Interviewer: The target is an SsgA family sporulation and cell division regulator from Nocardiopsis, possibly a single domain of it, and the binder is a 71-residue minibinder.

Target: MVQNTPAQPITHHIVGMLIGPPDTLVTLALSYDAADPYTASLVFPATEGHPDGVVWDIDRGTLAQGLTRPAGDGDVRVAPHTRHGRNPRASRGIALDFFGPGQFARMVLNQTDLTRFLADTYEAVPSGTEPTRLDVDDTIARLLGAA

Starting design: DAIALIELALENGDLEGAFETFAEGLLQMTDPAERQAFKRRFTEATRDHRDDDDFFDLFFEYMSKVLEAEQ

Computed backbone of the complex, before any changes:
Amino acid sequence: MVQNTPAQPITHHIVGMLIGPPDTLVTLALSYDAADPYTASLVFPATEGHPDGVVWDIDRGTLAQGLTRPAGDGDVRVAPHTRHGRNPRASRGIALDFFGPGQFARMVLNQTDLTRFLADTYEAVPSGTEPTRLDVDDTIARLLGAA
Amino acid sequence: DAIALIELALENGDLEGAFETFAEGLLQMTDPAERQAFKRRFTEATRDHRDDDDFFDLFFEYMSKVLEAEQ
């Protein structure tokens, strides 16, 4: 019998710019837990206005698509922020727009950082295999009950 | 004082020099309040440069170096 060992979330610490006013240099974590396989999280540290910190969830697939072309739904948009430069080693900005109740926020992140993070997440949970990470006992209960 | 050097670099069209000075300044500062004020002054000084073709490329290059050096 295979014995499951709890996996640690994948975490990358990165820098970005929260577009204001005022524009704010921020440090944040990208986090992915295979137990919630469709979700990537942006984790912001505590500030005076948010003493417990802030977590913004985004669909992993949406984040991946947004690296090359606009992607999203009514709550979030991910798209390249600037055109690709001539320098092949240059990092490009990716704009993440979040539409909350009475709030709008734009964050610019580094495409290279997002690509590295997503590559780690897809290595752990390949695209199309996300359902295999859901709670098996809950799934079996639904199949035996009324599903 | 570091802000005066940043502003001079910007006046001369030297955005990379401005970022280099900013990163070096951050690495020398240990007081969280001083660092936060310096970040705010830098973002204010460069606000007209957000649409420059290389602004975010330089931002990510130099700020990644700062983050790595602090770890």

How does this design sit?

Designer: All structures and binding effects here are inferred by computation, not observed. The binder's fourth helix lays Phe55, Phe56, Phe59, Phe60, Met63 and Leu67 across a largely nonpolar strand surface, including the target's Val15, Met17, Leu25 and Val108. Binder residues Phe22 and Lys39 also meet Leu25, while Thr43 hydrogen-bonds to the backbone of the target's Asp23 and Arg50 forms a salt bridge with its side chain.

Interviewer: Taking each substitution in the binder against the baseline, the best design so far, what does Met63→Leu do?

Designer: It is predicted to be deleterious. Methionine spans the target's Val15 and Leu25, whereas leucine keeps only Val15, and the binder's Leu67 loses the target's Ile14. The shorter, branched side chain probably cannot bridge the gap.

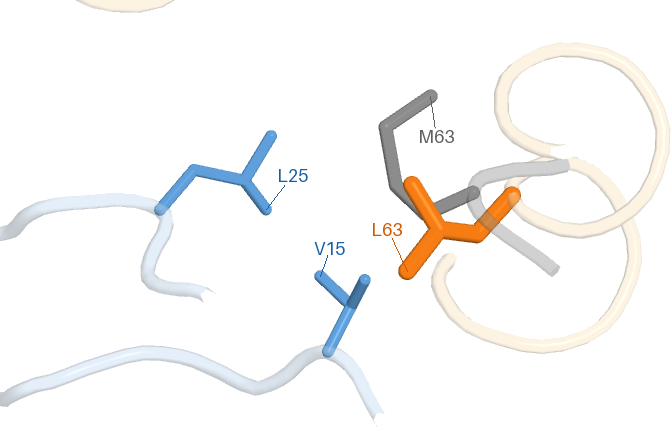
Met63→Leu beside target Val15 and Leu25, with the old side chain gray, the new one orange and target residues blue. Only one of the repeated predictions is pictured each time, with dashes for its possible hydrogen bonds; the text goes by what most predictions agree on, which may be fewer bonds.

Interviewer: And Leu67→Ile, one turn along?

Designer: That is expected to hurt. Leucine covers the target's His13, Ile14 and Val15, but isoleucine holds only Val15. Branching closer to the backbone may limit its reach along the strand.

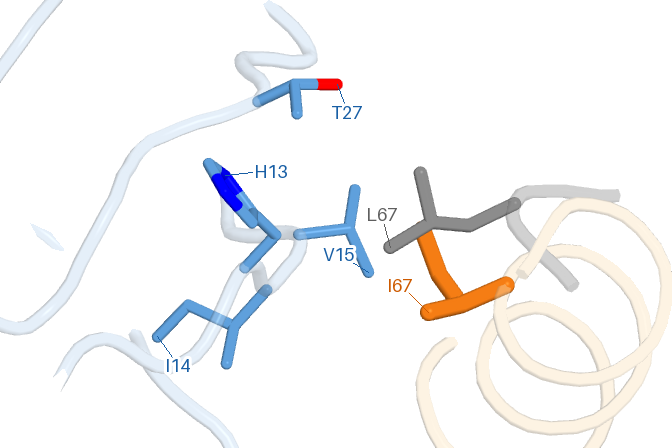
Leu67→Ile with target His13, Ile14, Val15 and Thr27.

Interviewer: What about Arg47→Lys, in a loop?

Designer: It is predicted to be neutral. The charge is preserved, and neither side chain has a lasting contact with the target.

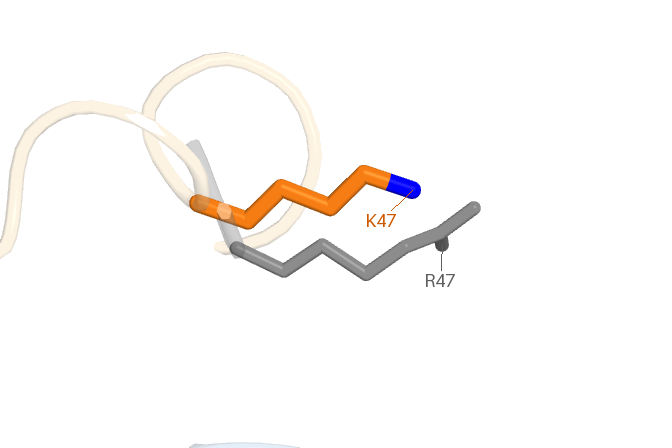
Arg47→Lys, with no target residue near enough to draw.

Interviewer: Glu61→Lys reverses a charge on the fourth helix. What follows?

Designer: The modelled interface is essentially unchanged. Neither residue steadily engages the target, which probably explains why either charge is tolerated.

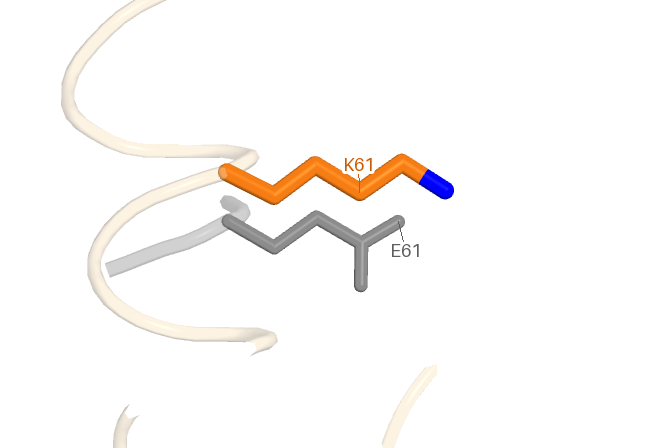
Glu61→Lys, with no target residue within drawing range.

Interviewer: How does Ser64→Gly fare?

Designer: The modelled interface improves, and this becomes the baseline. Both residues only graze the target's Val15, so the local contacts don't explain the gain. Elsewhere, the binder's Asp53 gains a salt bridge to the target's Arg86 and a hydrogen bond to the backbone of Asn87. Glycine usually destabilizes a helix, but removing the side chain might let this one settle better.

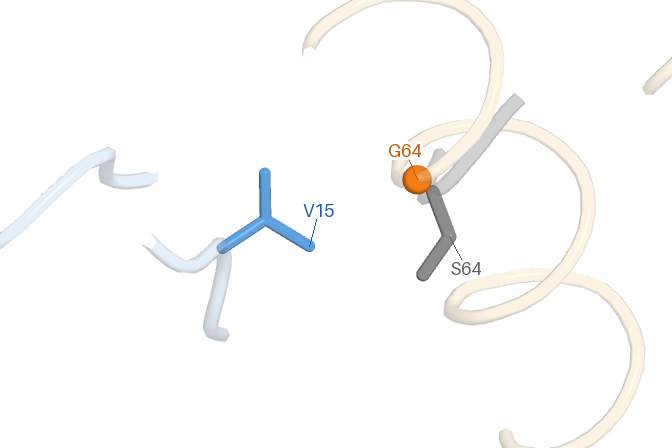
Ser64→Gly beside target Val15.

Interviewer: With Gly64 in place, what does Phe60→Met do?

Designer: It is predicted to be strongly deleterious. Phenylalanine rests against the target's Val108, Leu109 and Asn110, and with methionine the binder has no reliable placement. A flexible chain seems a poor replacement for a broad, rigid ring.

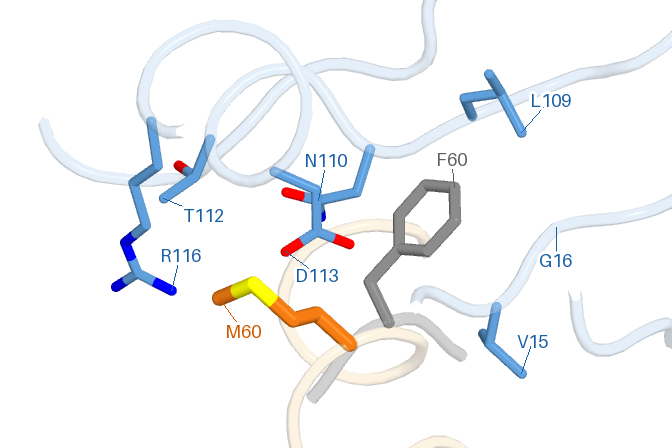
Phe60→Met with target residues including Val15, Leu109 and Asn110.

Interviewer: And Lys39→Glu, on the third helix?

Designer: The prediction is neutral. Both side chains lean on the target's Leu25, presumably through their hydrocarbon portions, so charge appears to matter little.

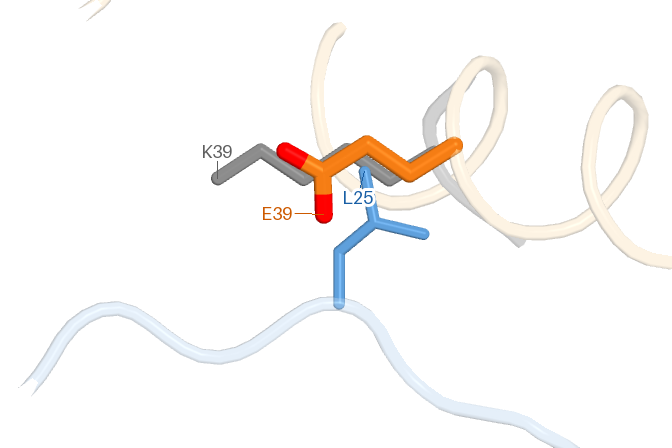
Lys39→Glu next to target Leu25.

Interviewer: The next round is Met63→Ile.

Designer: The modelled interface deteriorates. Isoleucine loses the target's Val15 and only brushes Leu25, while the binder's Leu67 loses His13. New contacts elsewhere, such as binder Asp51 with target Arg83, do not compensate. Again, a branched residue seems to lack methionine's reach.

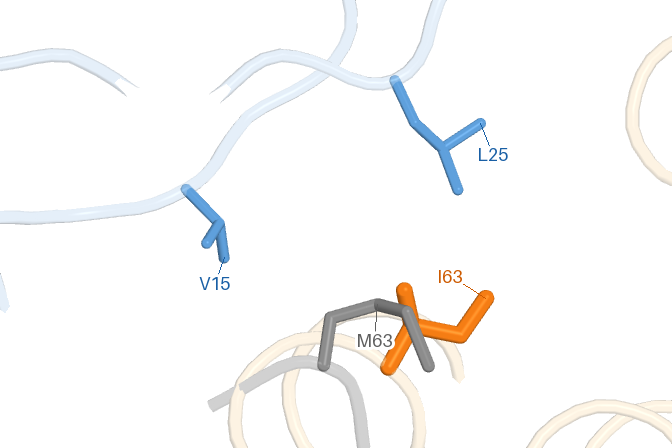
Met63→Ile with target Val15 and Leu25.

Interviewer: What happens with Asp53→Glu, in the loop before the fourth helix?

Designer: It is expected to make little difference. Aspartate's salt bridge to the target's Arg86 and hydrogen bond to Asn87 disappear, and glutamate merely skims Arg83. That suggests those bonds contribute little, and are unlikely to explain the gain from Gly64.

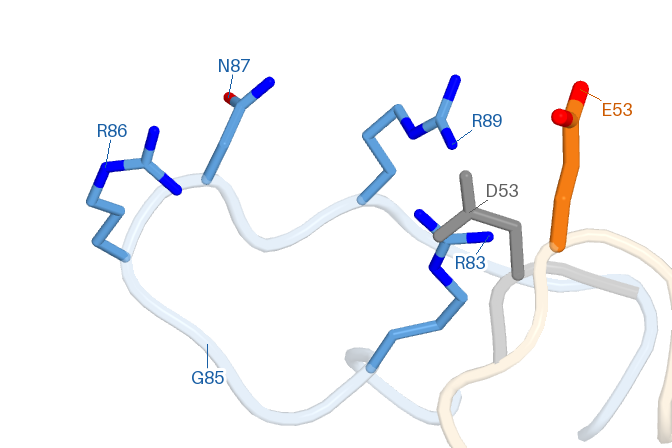
Asp53→Glu near target Arg83, Arg86, Asn87 and Arg89.

Interviewer: And Phe59→Ile?

Designer: That is expected to hurt badly. The ring covers the target's Gly16, Met17 and Leu25, while isoleucine retains only Leu25. Glycine has no side chain, so it leaves a flat patch that an aromatic ring probably fills better.

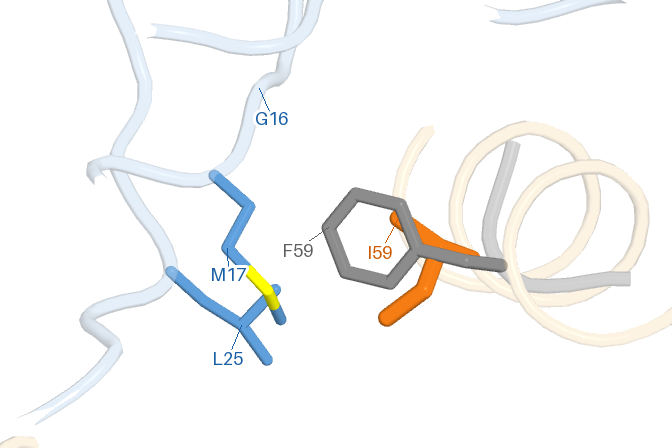
Phe59→Ile with target Gly16, Met17 and Leu25.

Interviewer: What does Met63→Leu do now that the baseline carries Gly64?

Designer: Here it is predicted to be strongly deleterious. Leucine makes only glancing contact with the target's Val15 and Leu25. The binder's Leu67 also loses His13, and its Asp57 loses a salt bridge to Arg92. Both backgrounds favor methionine.

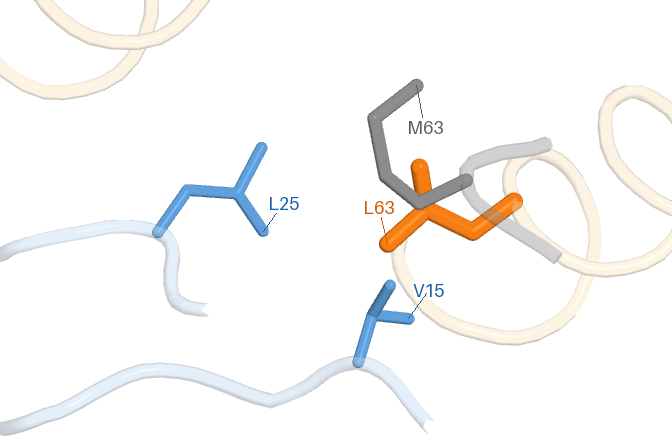
Met63→Leu beside target Val15 and Leu25.

Interviewer: How about Phe56→Lys?

Designer: The modelled interface deteriorates sharply. Phenylalanine nestles among the target's Met17, His81 and Val108, but the lysine variant cannot be positioned with confidence. Losing the ring and bringing a charge into largely nonpolar surroundings are both plausible causes.

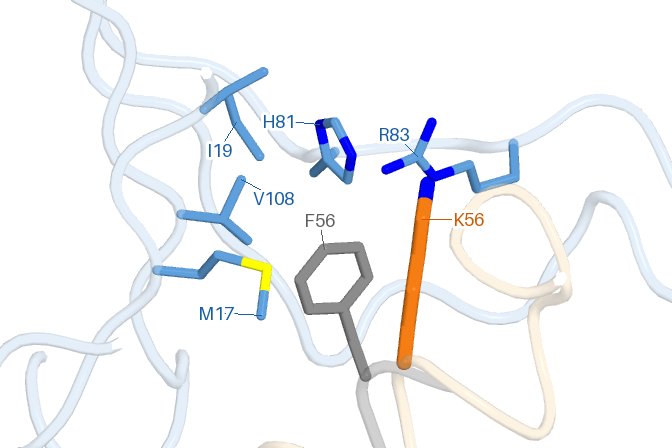
Phe56→Lys laid onto the earlier design's pose, with target residues including Met17, His81 and Val108.

Interviewer: And its neighbor, Asp57→Glu?

Designer: No real change is predicted. Aspartate forms a salt bridge with the target's Arg92, while glutamate lies against Ala90 instead. This ion pair also appears dispensable.

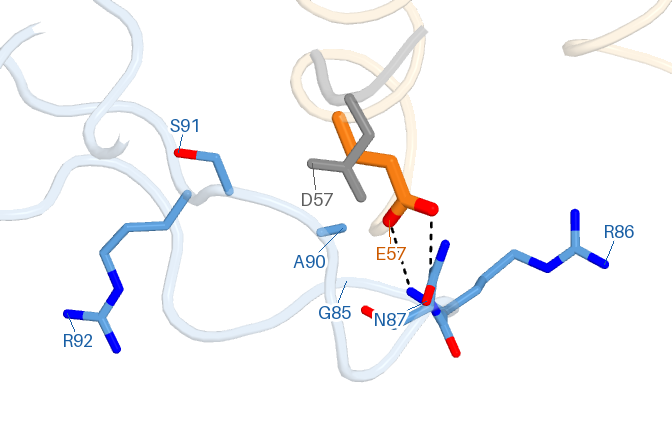
Asp57→Glu near target Ala90, Ser91 and Arg92.

Interviewer: What comes of Phe60→His?

Designer: It is expected to hurt severely. The binder shifts, and histidine leaves the target's Val108, Leu109 and Asn110 to touch Thr112 and hydrogen-bond with Asp113 and Arg116. The binder's Phe55 also loses the target's Met17. A smaller, polar ring apparently cannot replace phenylalanine's nonpolar face, even with new bonds.

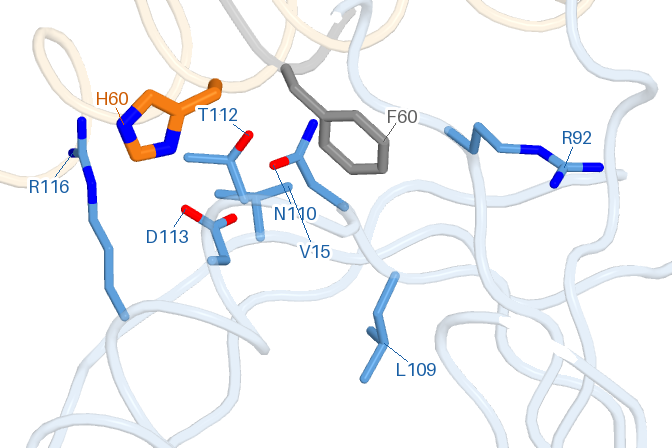
Phe60→His with target residues including Asn110, Thr112, Asp113 and Arg116.

Interviewer: And Phe60→Leu?

Designer: The modelled interface deteriorates greatly. Where phenylalanine sits on the target's Val108 to Asn110, leucine leaves the binder's placement uncertain. Being hydrophobic seems insufficient.

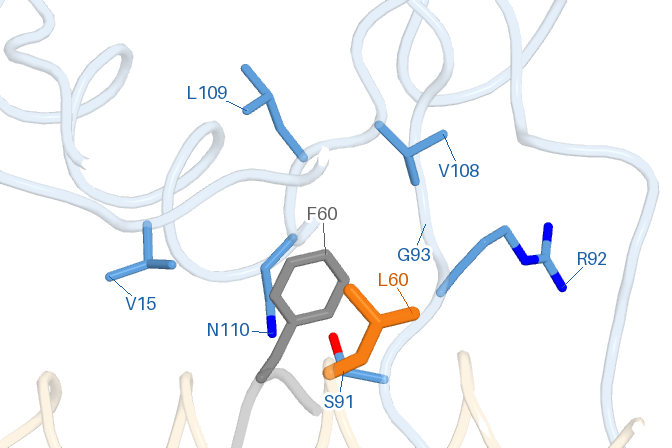
Phe60→Leu with target residues including Val108, Leu109 and Asn110.

Interviewer: What about Phe60→Ile?

Designer: This too is predicted to be highly deleterious, with no dependable arrangement of the complex. Taken with methionine, histidine and leucine, it suggests that this patch needs a side chain that is large, flat and nonpolar all at once.

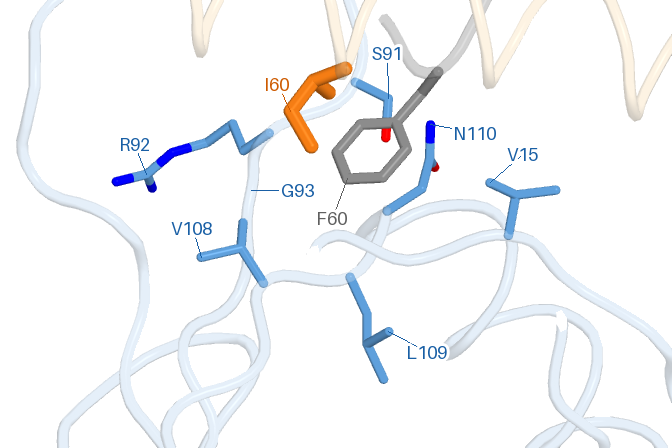
Phe60→Ile near target Gly93, Val108, Leu109 and Asn110.

Interviewer: How does Leu67→Val do?

Designer: It is expected to hurt. Leucine's packing along the target's His13 to Val15 gives way to faint contact with His13, Val15 and Thr27. Like isoleucine, valine branches near the backbone, and it is shorter too, so it probably falls short of the strand.

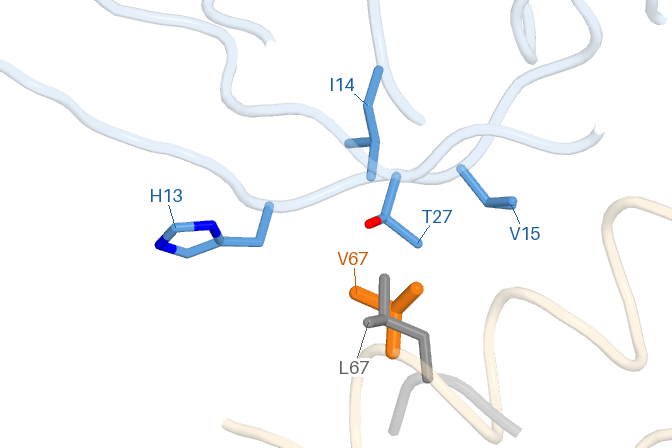
Leu67→Val with target His13, Ile14, Val15 and Thr27.

Interviewer: And Phe56→Trp?

Designer: It is predicted to be beneficial and joins Gly64 in the baseline. Tryptophan keeps the contacts with the target's Met17, His81 and Val108 and adds Ser91, so the larger ring probably fills the site more completely. The gain comes even though the binder's Asp53 loses its bonds to Arg86 and Asn87.

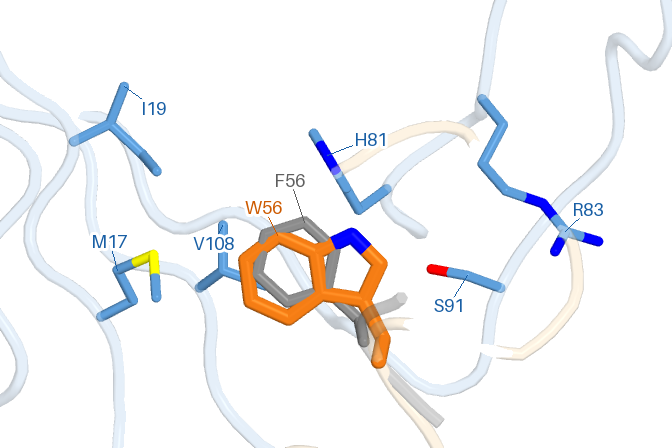
Phe56→Trp with target residues including Met17, His81, Ser91 and Val108.

Interviewer: From there, what does Trp56→Ser do?

Designer: The modelled interface deteriorates drastically, and no trustworthy binding position emerges. Small, polar serine presumably leaves empty the space that tryptophan occupies among the target's Met17, His81, Ser91 and Val108.

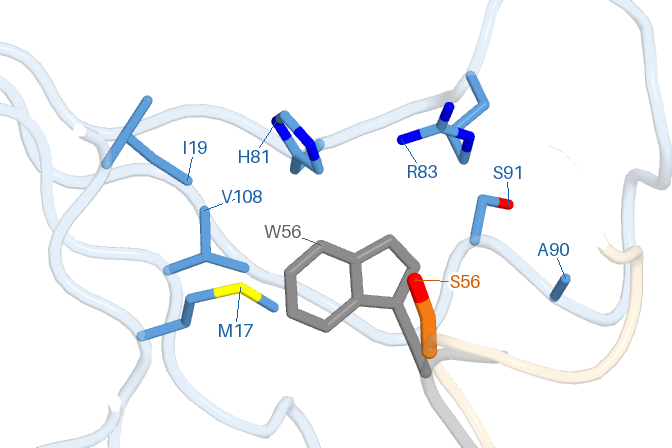
Trp56→Ser near target Met17, His81, Ser91 and Val108.

Interviewer: Which design is best overall?

Designer: The one carrying Ser64→Gly + Phe56→Trp, which is predicted to be far better than the start.

Final design: DAIALIELALENGDLEGAFETFAEGLLQMTDPAERQAFKRRFTEATRDHRDDDDFWDLFFEYMGKVLEAEQ

Its interface is modelled with confidence. Alongside the helix contacts, the binder's Asp51 hydrogen-bonds to the target's His84, the backbones of Asp52 and Asp53 bond to Arg83, and Asp53 forms a salt bridge with Arg89.

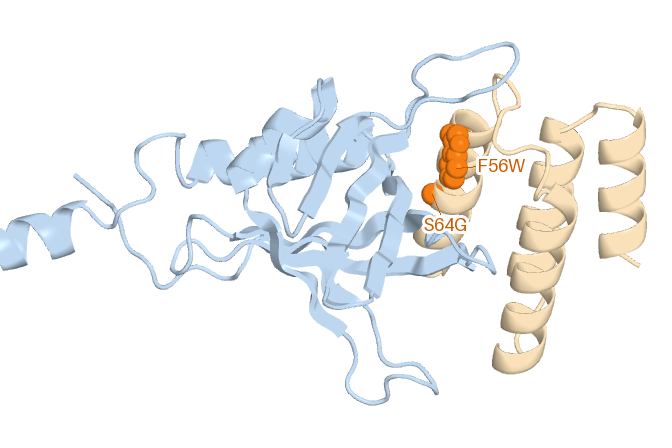
The whole final complex, with the target pale blue, the binder pale orange and side chains that differ from the start as orange spheres.

Interviewer: So what does this target want from a binder?

Designer: The predictions favor a helix with a closely fitted nonpolar face. Binder position 56 suits a large aromatic, with tryptophan the best of those tried. Phenylalanines suit 59, over the target's Gly16 and Met17, and 60, over Val108 to Asn110. Methionine at 63 spans Val15 and Leu25, and leucine at 67 covers His13 to Val15. Glycine is preferred to serine at 64, for unclear reasons.

The substitutions at binder positions 39, 47, 53, 57 and 61 are tolerated but bring no predicted gain. The changes to avoid are replacing the rings with aliphatic or polar side chains, putting a branched residue at 63, and using isoleucine or valine at 67.